Mutational analysis of a minibinder against a DUF5615 domain-containing protein

The starting design is a 93-residue minibinder that lies along a strand and a neighbouring helix of its target, a bacterial DUF5615 domain-containing protein.

Target sequence: MRFLANENVPAAVVDRLRELGHDVAWIRVENPGWPDRKILQRAVTEDRILITFDKDFGALAFHAGLPASSGIILLRLNASSPEELATRVAAALESSITWAGCFAVVEDDRIRVRPLPGPRA

Starting design: NNPPPPIIIIFAGKPPSGSTTYKVYPVLIMAPIGGKMVPAMLFVMLSEKSTPEDIKELLRKIEEHMALNPDNERLKEVYEEVKKELKKKEAQQ

Structure prediction before any mutation:
Amino acid sequence: MRFLANENVPAAVVDRLRELGHDVAWIRVENPGWPDRKILQRAVTEDRILITFDKDFGALAFHAGLPASSGIILLRLNASSPEELATRVAAALESSITWAGCFAVVEDDRIRVRPLPGPRA
Amino acid sequence: NNPPPPIIIIFAGKPPSGSTTYKVYPVLIMAPIGGKMVPAMLFVMLSEKSTPEDIKELLRKIEEHMALNPDNERLKEVYEEVKKELKKKEAQQ
């Protein structure tokens, strides 16, 4: 899958997803300090699922009406280390859930998925 | 760095399309991989759309891991939680 990792996503997560064969672009390296609206626009333009801890991306997609058709994964995991976080994210992504075109919230004991507005090509 | 543990996913049925909520029970186990017992992360999953038959098959898969992990108290807890989910689903039929 194709991802855009937000700035505060740890290197352990990015590295683990790349080891699994995913195409991961990383805001910390490529676009440091970008505002949320530009990050979301890049995700949609490049057809990348946005991975973030920032709940404000949900507000941008559902309430402000910004295009978010590629999908958003909001992480709400209480991992004790970046390596544990990477394991939890990797396991979620291997579970065969359809992530593209969805707003997903990944929590310690559940995953909640809802389709985003607009067509997914 | 130590290599990350292998991930084993067992799911009650198939992931549904559309809006849904999944219950997720991560547990560290010992599992046979390549003929060796190694540490692994087991992800036990079901959704609000899993059928009683799906959950019964999930319970059978958990029992296989419990047989290999007889002292794993967390795995026993997950088994009992999934049994409660089966009872709920059967009551809804």

All structures, and all judgements of whether a mutation strengthens, weakens or preserves binding, are computed rather than measured.

On the binder's second strand, Thr20, Tyr22 and Val24 form backbone hydrogen bonds with target Val113, Ile111 and Asp109, respectively. Binder Ile7 and Ile9 on the first strand, with Met41, Phe43 and Met45 on the third, cover the largely helical target surface from Thr87 to Ser95. Each round mutates the parent, meaning the best design so far.

Round 1. The predicted effect of Pro15Val/Lys23His/Phe43Arg on binding is unfavorable. In a binder loop, Val15 keeps proline's contact with target Ser96 but loses Ile97. Arg43 gains a hydrogen bond to the backbone of target Ala91 but gives up the packing against Arg88, whose like charge may repel it. Binder Ile7 also loses target Ala90, while position 23 stays peripheral. No single mutation can be blamed.

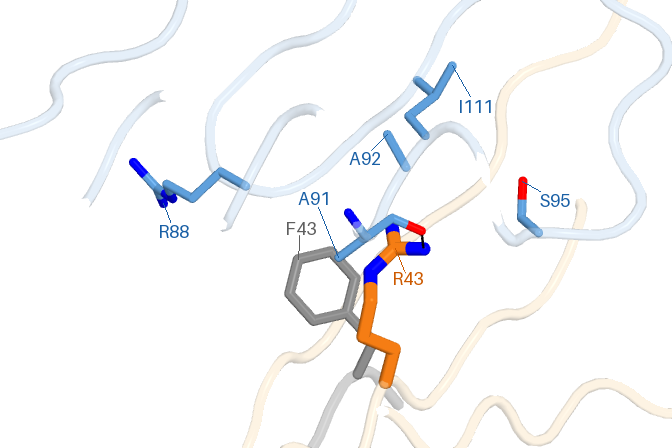
Phe43Arg, with the old side chain in gray, the new in orange, and target residues including Arg88 and Ala91 in blue. Each close-up shows one of several predicted models, with close polar atoms joined by dashes; some don't hold up in repeat predictions, and the text doesn't count them.

Round 2. The Pro4Glu/Ile7Glu/Tyr22Phe mutant is expected to bind far less avidly than the parent. It cannot be placed reliably, so its contacts are unknown. In the parent, loop residue Pro4 meets target Arg16, and Ile7 covers target Ala90 and Ala91, whose methyl groups would offer a carboxylate little compensation for shedding water.

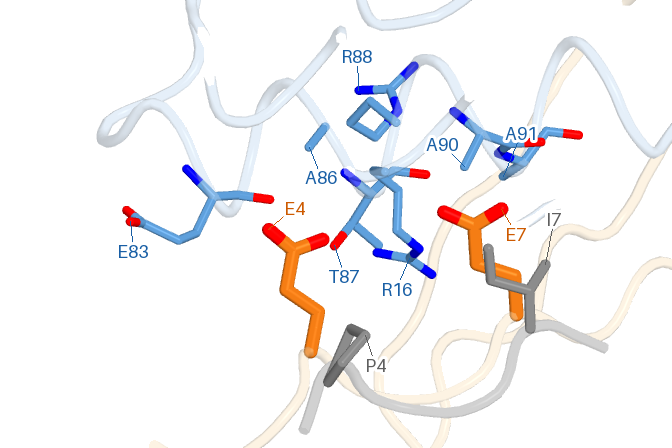
Ile7Glu and Pro4Glu, overlaid on the parent's pose near target Arg16, Ala90 and Ala91.

Round 3. Within the binder, Ile7Lys/Pro15Leu/Tyr22Glu greatly decreases predicted affinity. Again no dependable pose emerges. Charges replace both Ile7, over the target's alanines, and Tyr22, which rests on target Ile97, Ile111 and Val113. Either could plausibly disrupt a nonpolar contact.

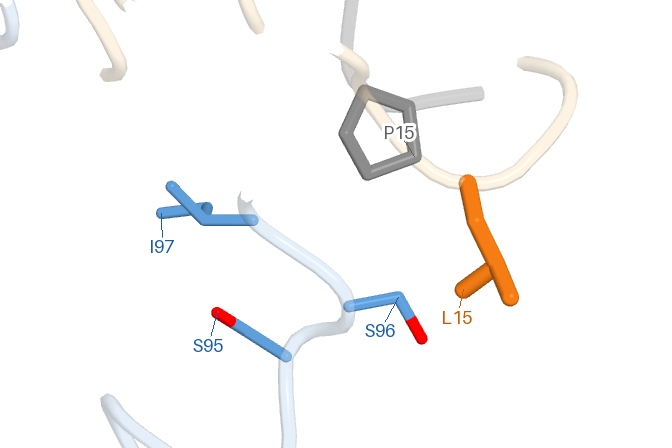
Pro15Leu, overlaid on the parent's pose beside target Ser96 and Ile97.

Round 4. Introducing Pro5Gln/Ile7Lys/Ser19Trp is predicted to lower binding sharply. The bound arrangement becomes uncertain. Binder loop residues Pro5 and Ser19 only graze the target in the parent, so the better-packed Ile7 is the likeliest source of the loss, although the bulky tryptophan may contribute.

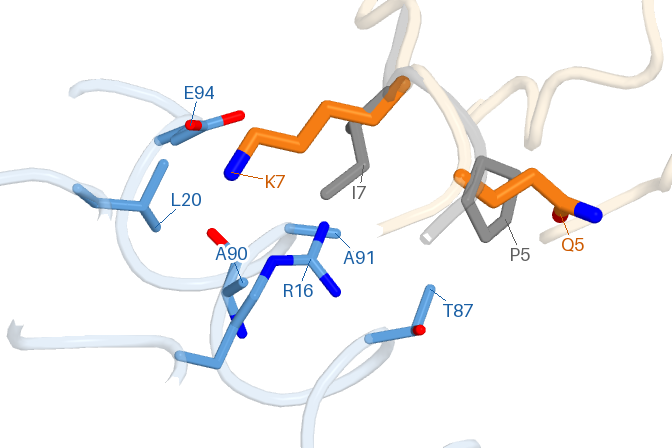
Ile7Lys and Pro5Gln, overlaid on the parent's pose near target Arg16, Ala90 and Ala91.

Round 5. For Ser19Asp/Lys23Asn, the computed verdict is a severely impaired binder. Ser19 brushes target Val113, Arg114 and Pro115, whereas aspartate reaches only Pro115. On the second strand, position 23 trades a faint contact with target Asp109 for others with Arg110, Ile111 and Arg112. A charge attraction to Asp109 may be lost, but such light contacts hardly explain so large a decline.

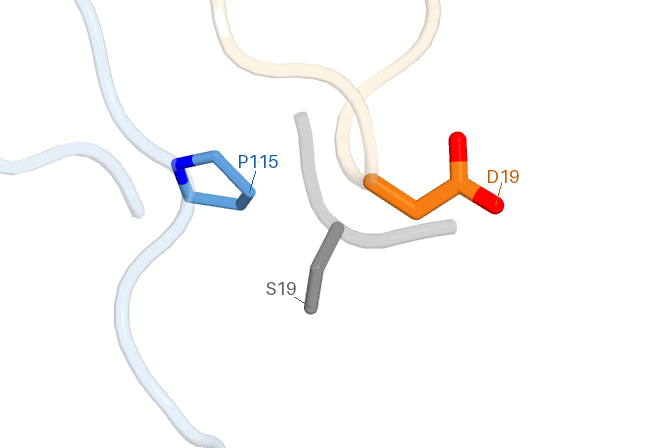
Ser19Asp beside target Pro115, with the parent overlaid on the variant's pose.

Round 6. Ile7Ser/Gly18Lys, when placed in the parent, shifts predicted binding steeply downward. No trustworthy pose is obtained. Serine lacks the hydrocarbon surface that Ile7 lays on the target helix, and replacing Gly18 may restrict the binder loop that skims target Val113 and Pro115.

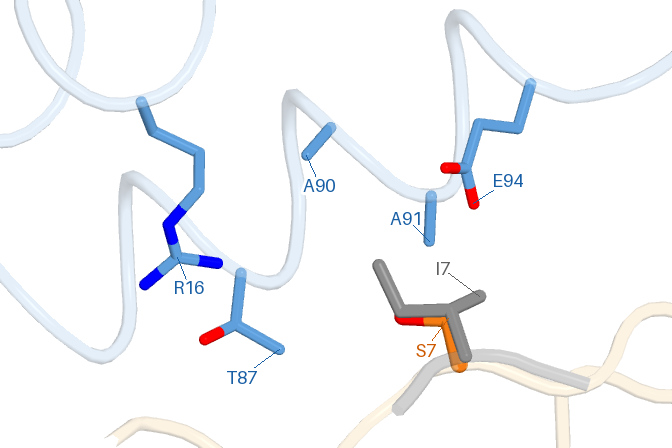
Ile7Ser with target Thr87, Ala90 and Ala91.

Round 7. The predicted effect of Pro32Ile/Met45Ile on binding is favorable, and this variant becomes the parent. Position 32, on the second strand, has no persistent target contact before or after, and Ile45 touches target Ser95 more lightly than methionine does. The contacts therefore do not explain the gain. Isoleucine's preference for strands might stabilize the binder's sheet.

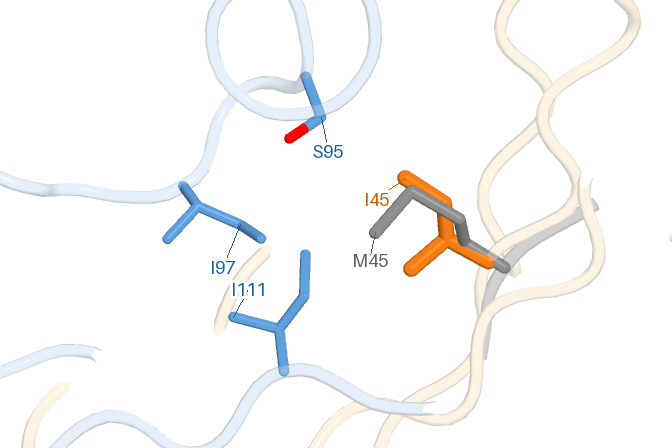
Met45Ile with target Ser95, Ile97 and Ile111.

Round 8. The Tyr22His mutant is expected to bind less avidly than the parent. Histidine retains the backbone hydrogen bond to target Ile111 and the packing against Ile97 and Ile111, but loses Val113. The smaller, more polar ring probably covers this hydrophobic patch less well.

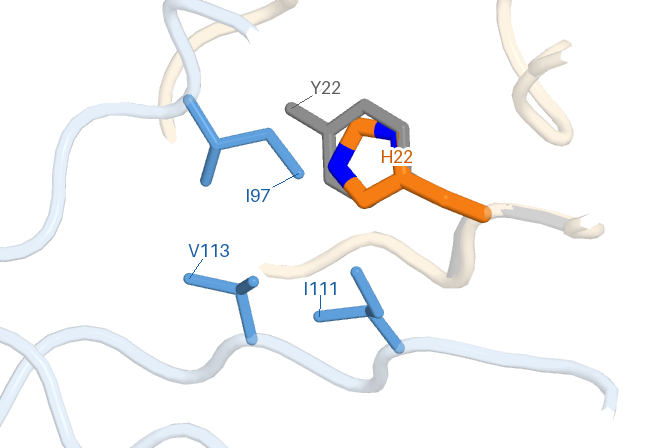
Tyr22His with target Ile97, Ile111 and Val113.

Round 9. The Tyr22Val mutation greatly decreases the binder's modelled affinity. Valine keeps the same contacts as histidine and likewise loses target Val113, so that loss alone cannot account for the heavier penalty. The order of tyrosine, histidine and valine suggests that a broad, flat side chain matters here.

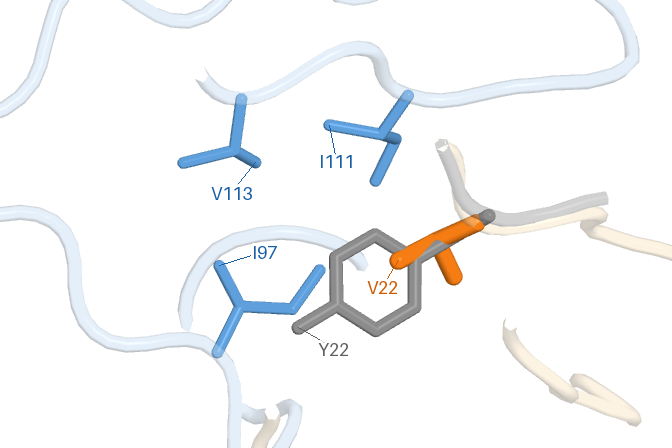
Tyr22Val with target Ile97, Ile111 and Val113.

Round 10. Introducing Val24Phe is predicted to lower binding substantially. Phenylalanine preserves the backbone bond to target Asp109 and the packing against Arg110 and Ile111, and newly reaches Ala92. However, it no longer packs against Asp109, and binder Ile7 loses target Ala90. The larger ring may wedge the sheet away from its seat on the helix.

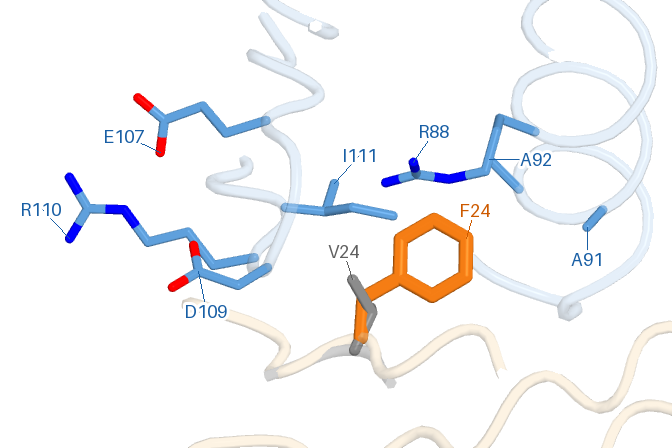
Val24Phe with target Ala92, Asp109, Arg110 and Ile111.

Round 11. For Ile7Lys/Met41Gln/Phe43Met, the computed verdict is a much poorer binder, with no well-defined pose. In the parent, these three side chains together cover target Thr87, Arg88, Ala90, Ala91 and Ala92. Making two polar and removing the third's ring probably dismantles much of the binder's hydrophobic face.

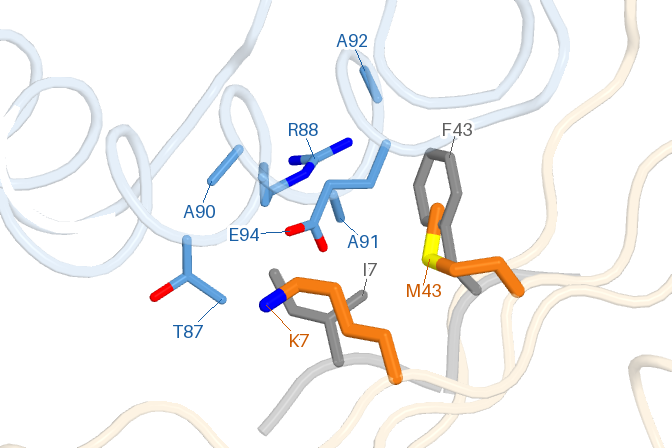
Ile7Lys and Phe43Met with target Thr87, Arg88, Ala90 and Ala91.

Round 12. Ile7Thr, when placed in the parent, causes a large unfavorable shift in predicted binding. Threonine holds target Ala91 but loses Ala90. It is branched like isoleucine, yet shorter and polar, so this isolated mutation suggests that position 7 needs enough nonpolar reach to span both alanines.

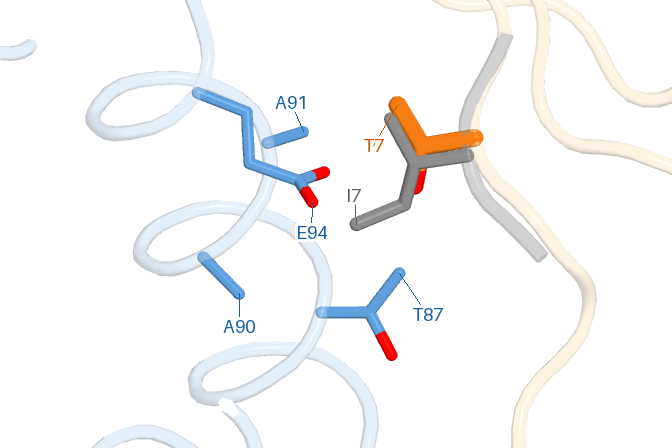
Ile7Thr with target Ala90 and Ala91.

Round 13. The predicted effect of Ile7Phe/Pro26Gly/Met41Val is strongly unfavorable, and the complex cannot be modelled with confidence. In the parent, Pro26 on the second strand rests against target Arg88, and Met41 against target Thr87. Shrinking both may remove that support, while phenylalanine may fit the target's alanines poorly. These possibilities cannot be separated.

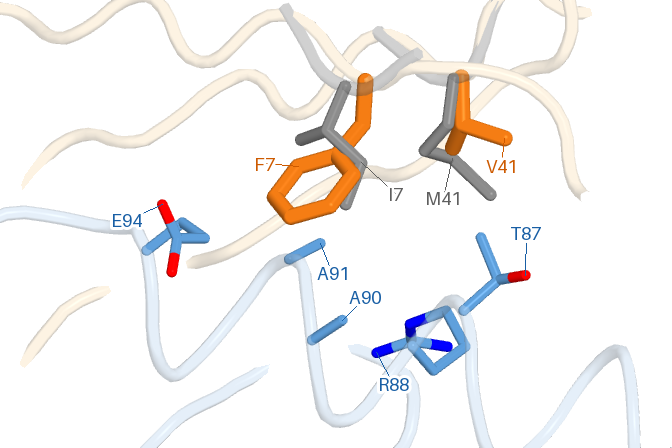
Ile7Phe and Met41Val, overlaid on the parent's pose near target Thr87, Ala90 and Ala91.

Round 14. The Lys23Tyr/Val24Ile mutant is expected to bind less avidly than the parent. Tyr23, like lysine, only skims target Asp109 and Arg110. Ile24 keeps its backbone bond and its contact with target Ile111, but stops packing against Asp109 and Arg110. As in round 10, extra bulk at position 24 may fit poorly, though removing the lysine could also matter.

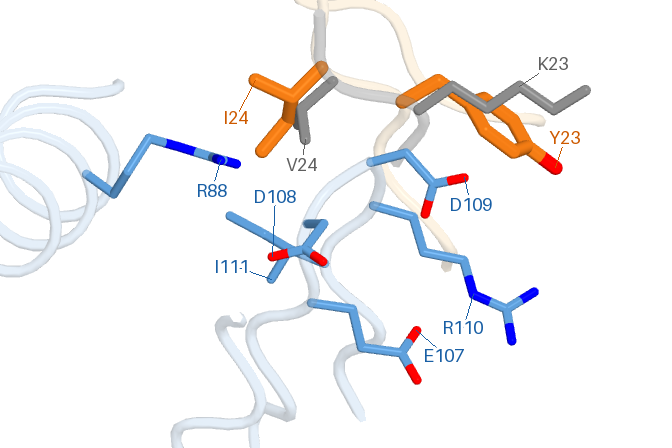
Val24Ile and Lys23Tyr with target Asp109, Arg110 and Ile111.

Round 15. Within the binder, Ser19Asn decreases predicted affinity. Both side chains make the same glancing contacts with target Val113, Arg114 and Pro115, which leaves the loss unexplained. Serine may simply suit the shape of this loop better.

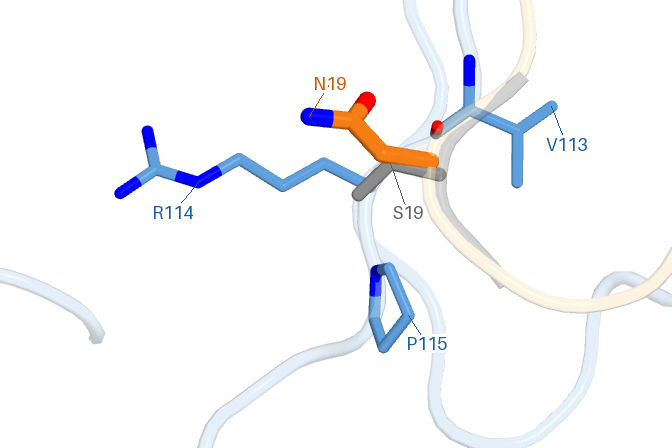
Ser19Asn with target Val113, Arg114 and Pro115.

Round 16. Introducing Phe11Glu is predicted to raise binding, and the mutation is carried forward. Phe11, on the first strand, has no lasting target contact. Glutamate lies against target Ser95 and Ser96 and forms hydrogen bonds with both the backbone and the side chain of Ser96. A carboxylate can accept hydrogen bonds from this polar loop, which probably explains its advantage over the ring.

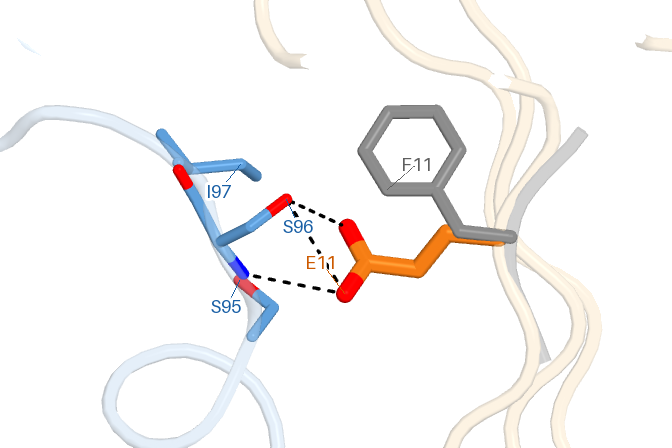
Phe11Glu with target Ser95, Ser96 and Ile97.

Round 17. For Pro16Ser/Gly18Glu/Asp54Glu, the computed verdict is an improved binder, which replaces the parent. In the binder loop, Ser16 gains a slight contact with target Thr98, while Glu18 grazes target Val113 and Pro115 as glycine does. Position 54, in the binder's first helix, makes no regular target contact in either form. These small differences identify neither the cause nor the mutation responsible.

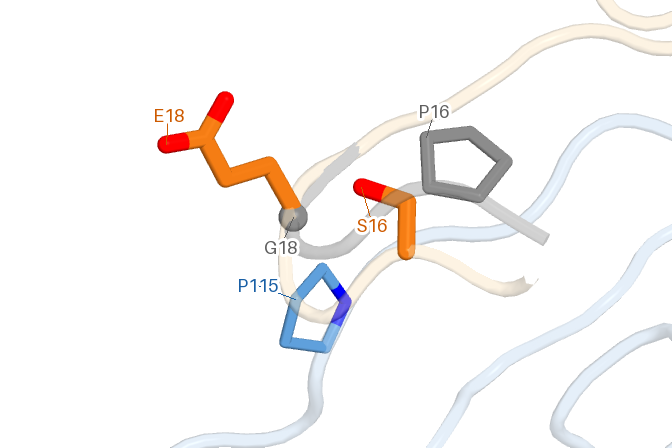
Gly18Glu and Pro16Ser with target Pro115.

Round 18. Tyr22Lys/Phe43Leu, when placed in the parent, shifts predicted binding far downward and leaves the pose unresolved. Two aromatic contacts are altered at once, Tyr22 on the target's hydrophobic patch and Phe43 on target Thr87, Arg88 and Ala91. Rounds 8 and 9 make the loss of tyrosine a likely contributor, but leucine's share is unknown.

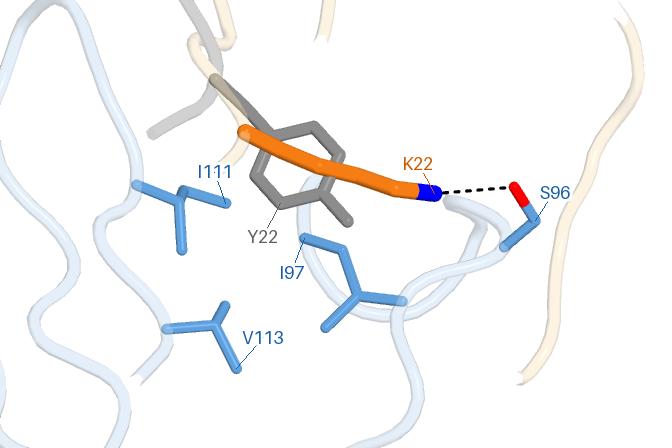
Tyr22Lys with target Ile97, Ile111 and Val113.

The best design overall comes from round 17 and carries Phe11Glu/Pro16Ser/Gly18Glu/Pro32Ile/Met45Ile/Asp54Glu. It is predicted to bind far better than the starting design, through a confidently modelled interface.

Final design: NNPPPPIIIIEAGKPSSESTTYKVYPVLIMAIIGGKMVPAMLFVILSEKSTPEEIKELLRKIEEHMALNPDNERLKEVYEEVKKELKKKEAQQ

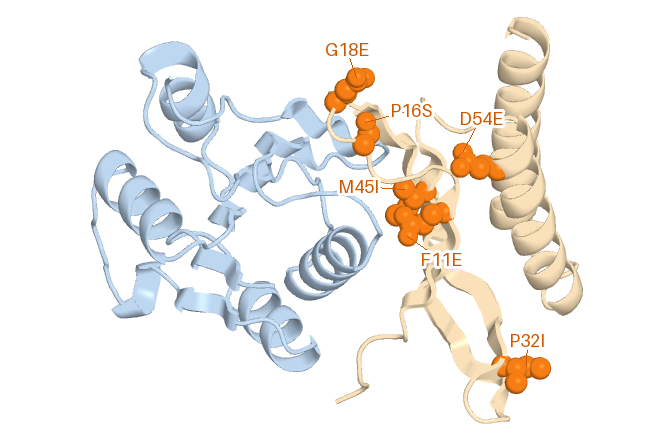
The final complex, with the target in pale blue, the binder in pale orange, and side chains that differ from the start as orange spheres.

The predictions favor a binder that pairs with the target strand through the backbone at positions 20, 22 and 24 and covers the adjacent helix with nonpolar side chains. They prefer isoleucine at 7 across target Ala90 and Ala91, tyrosine's broad ring at 22 over target Ile97, Ile111 and Val113, a compact valine at 24, and glutamate at 11 to hydrogen-bond with target Ser96. Binder Ile9, Met41 and Phe43 complete the hydrophobic face, although none is tested alone. The predictions argue against polar or charged residues at 7, smaller ones at 22, added bulk at 24, and replacing the binder's Ser19, however marginal its contacts appear.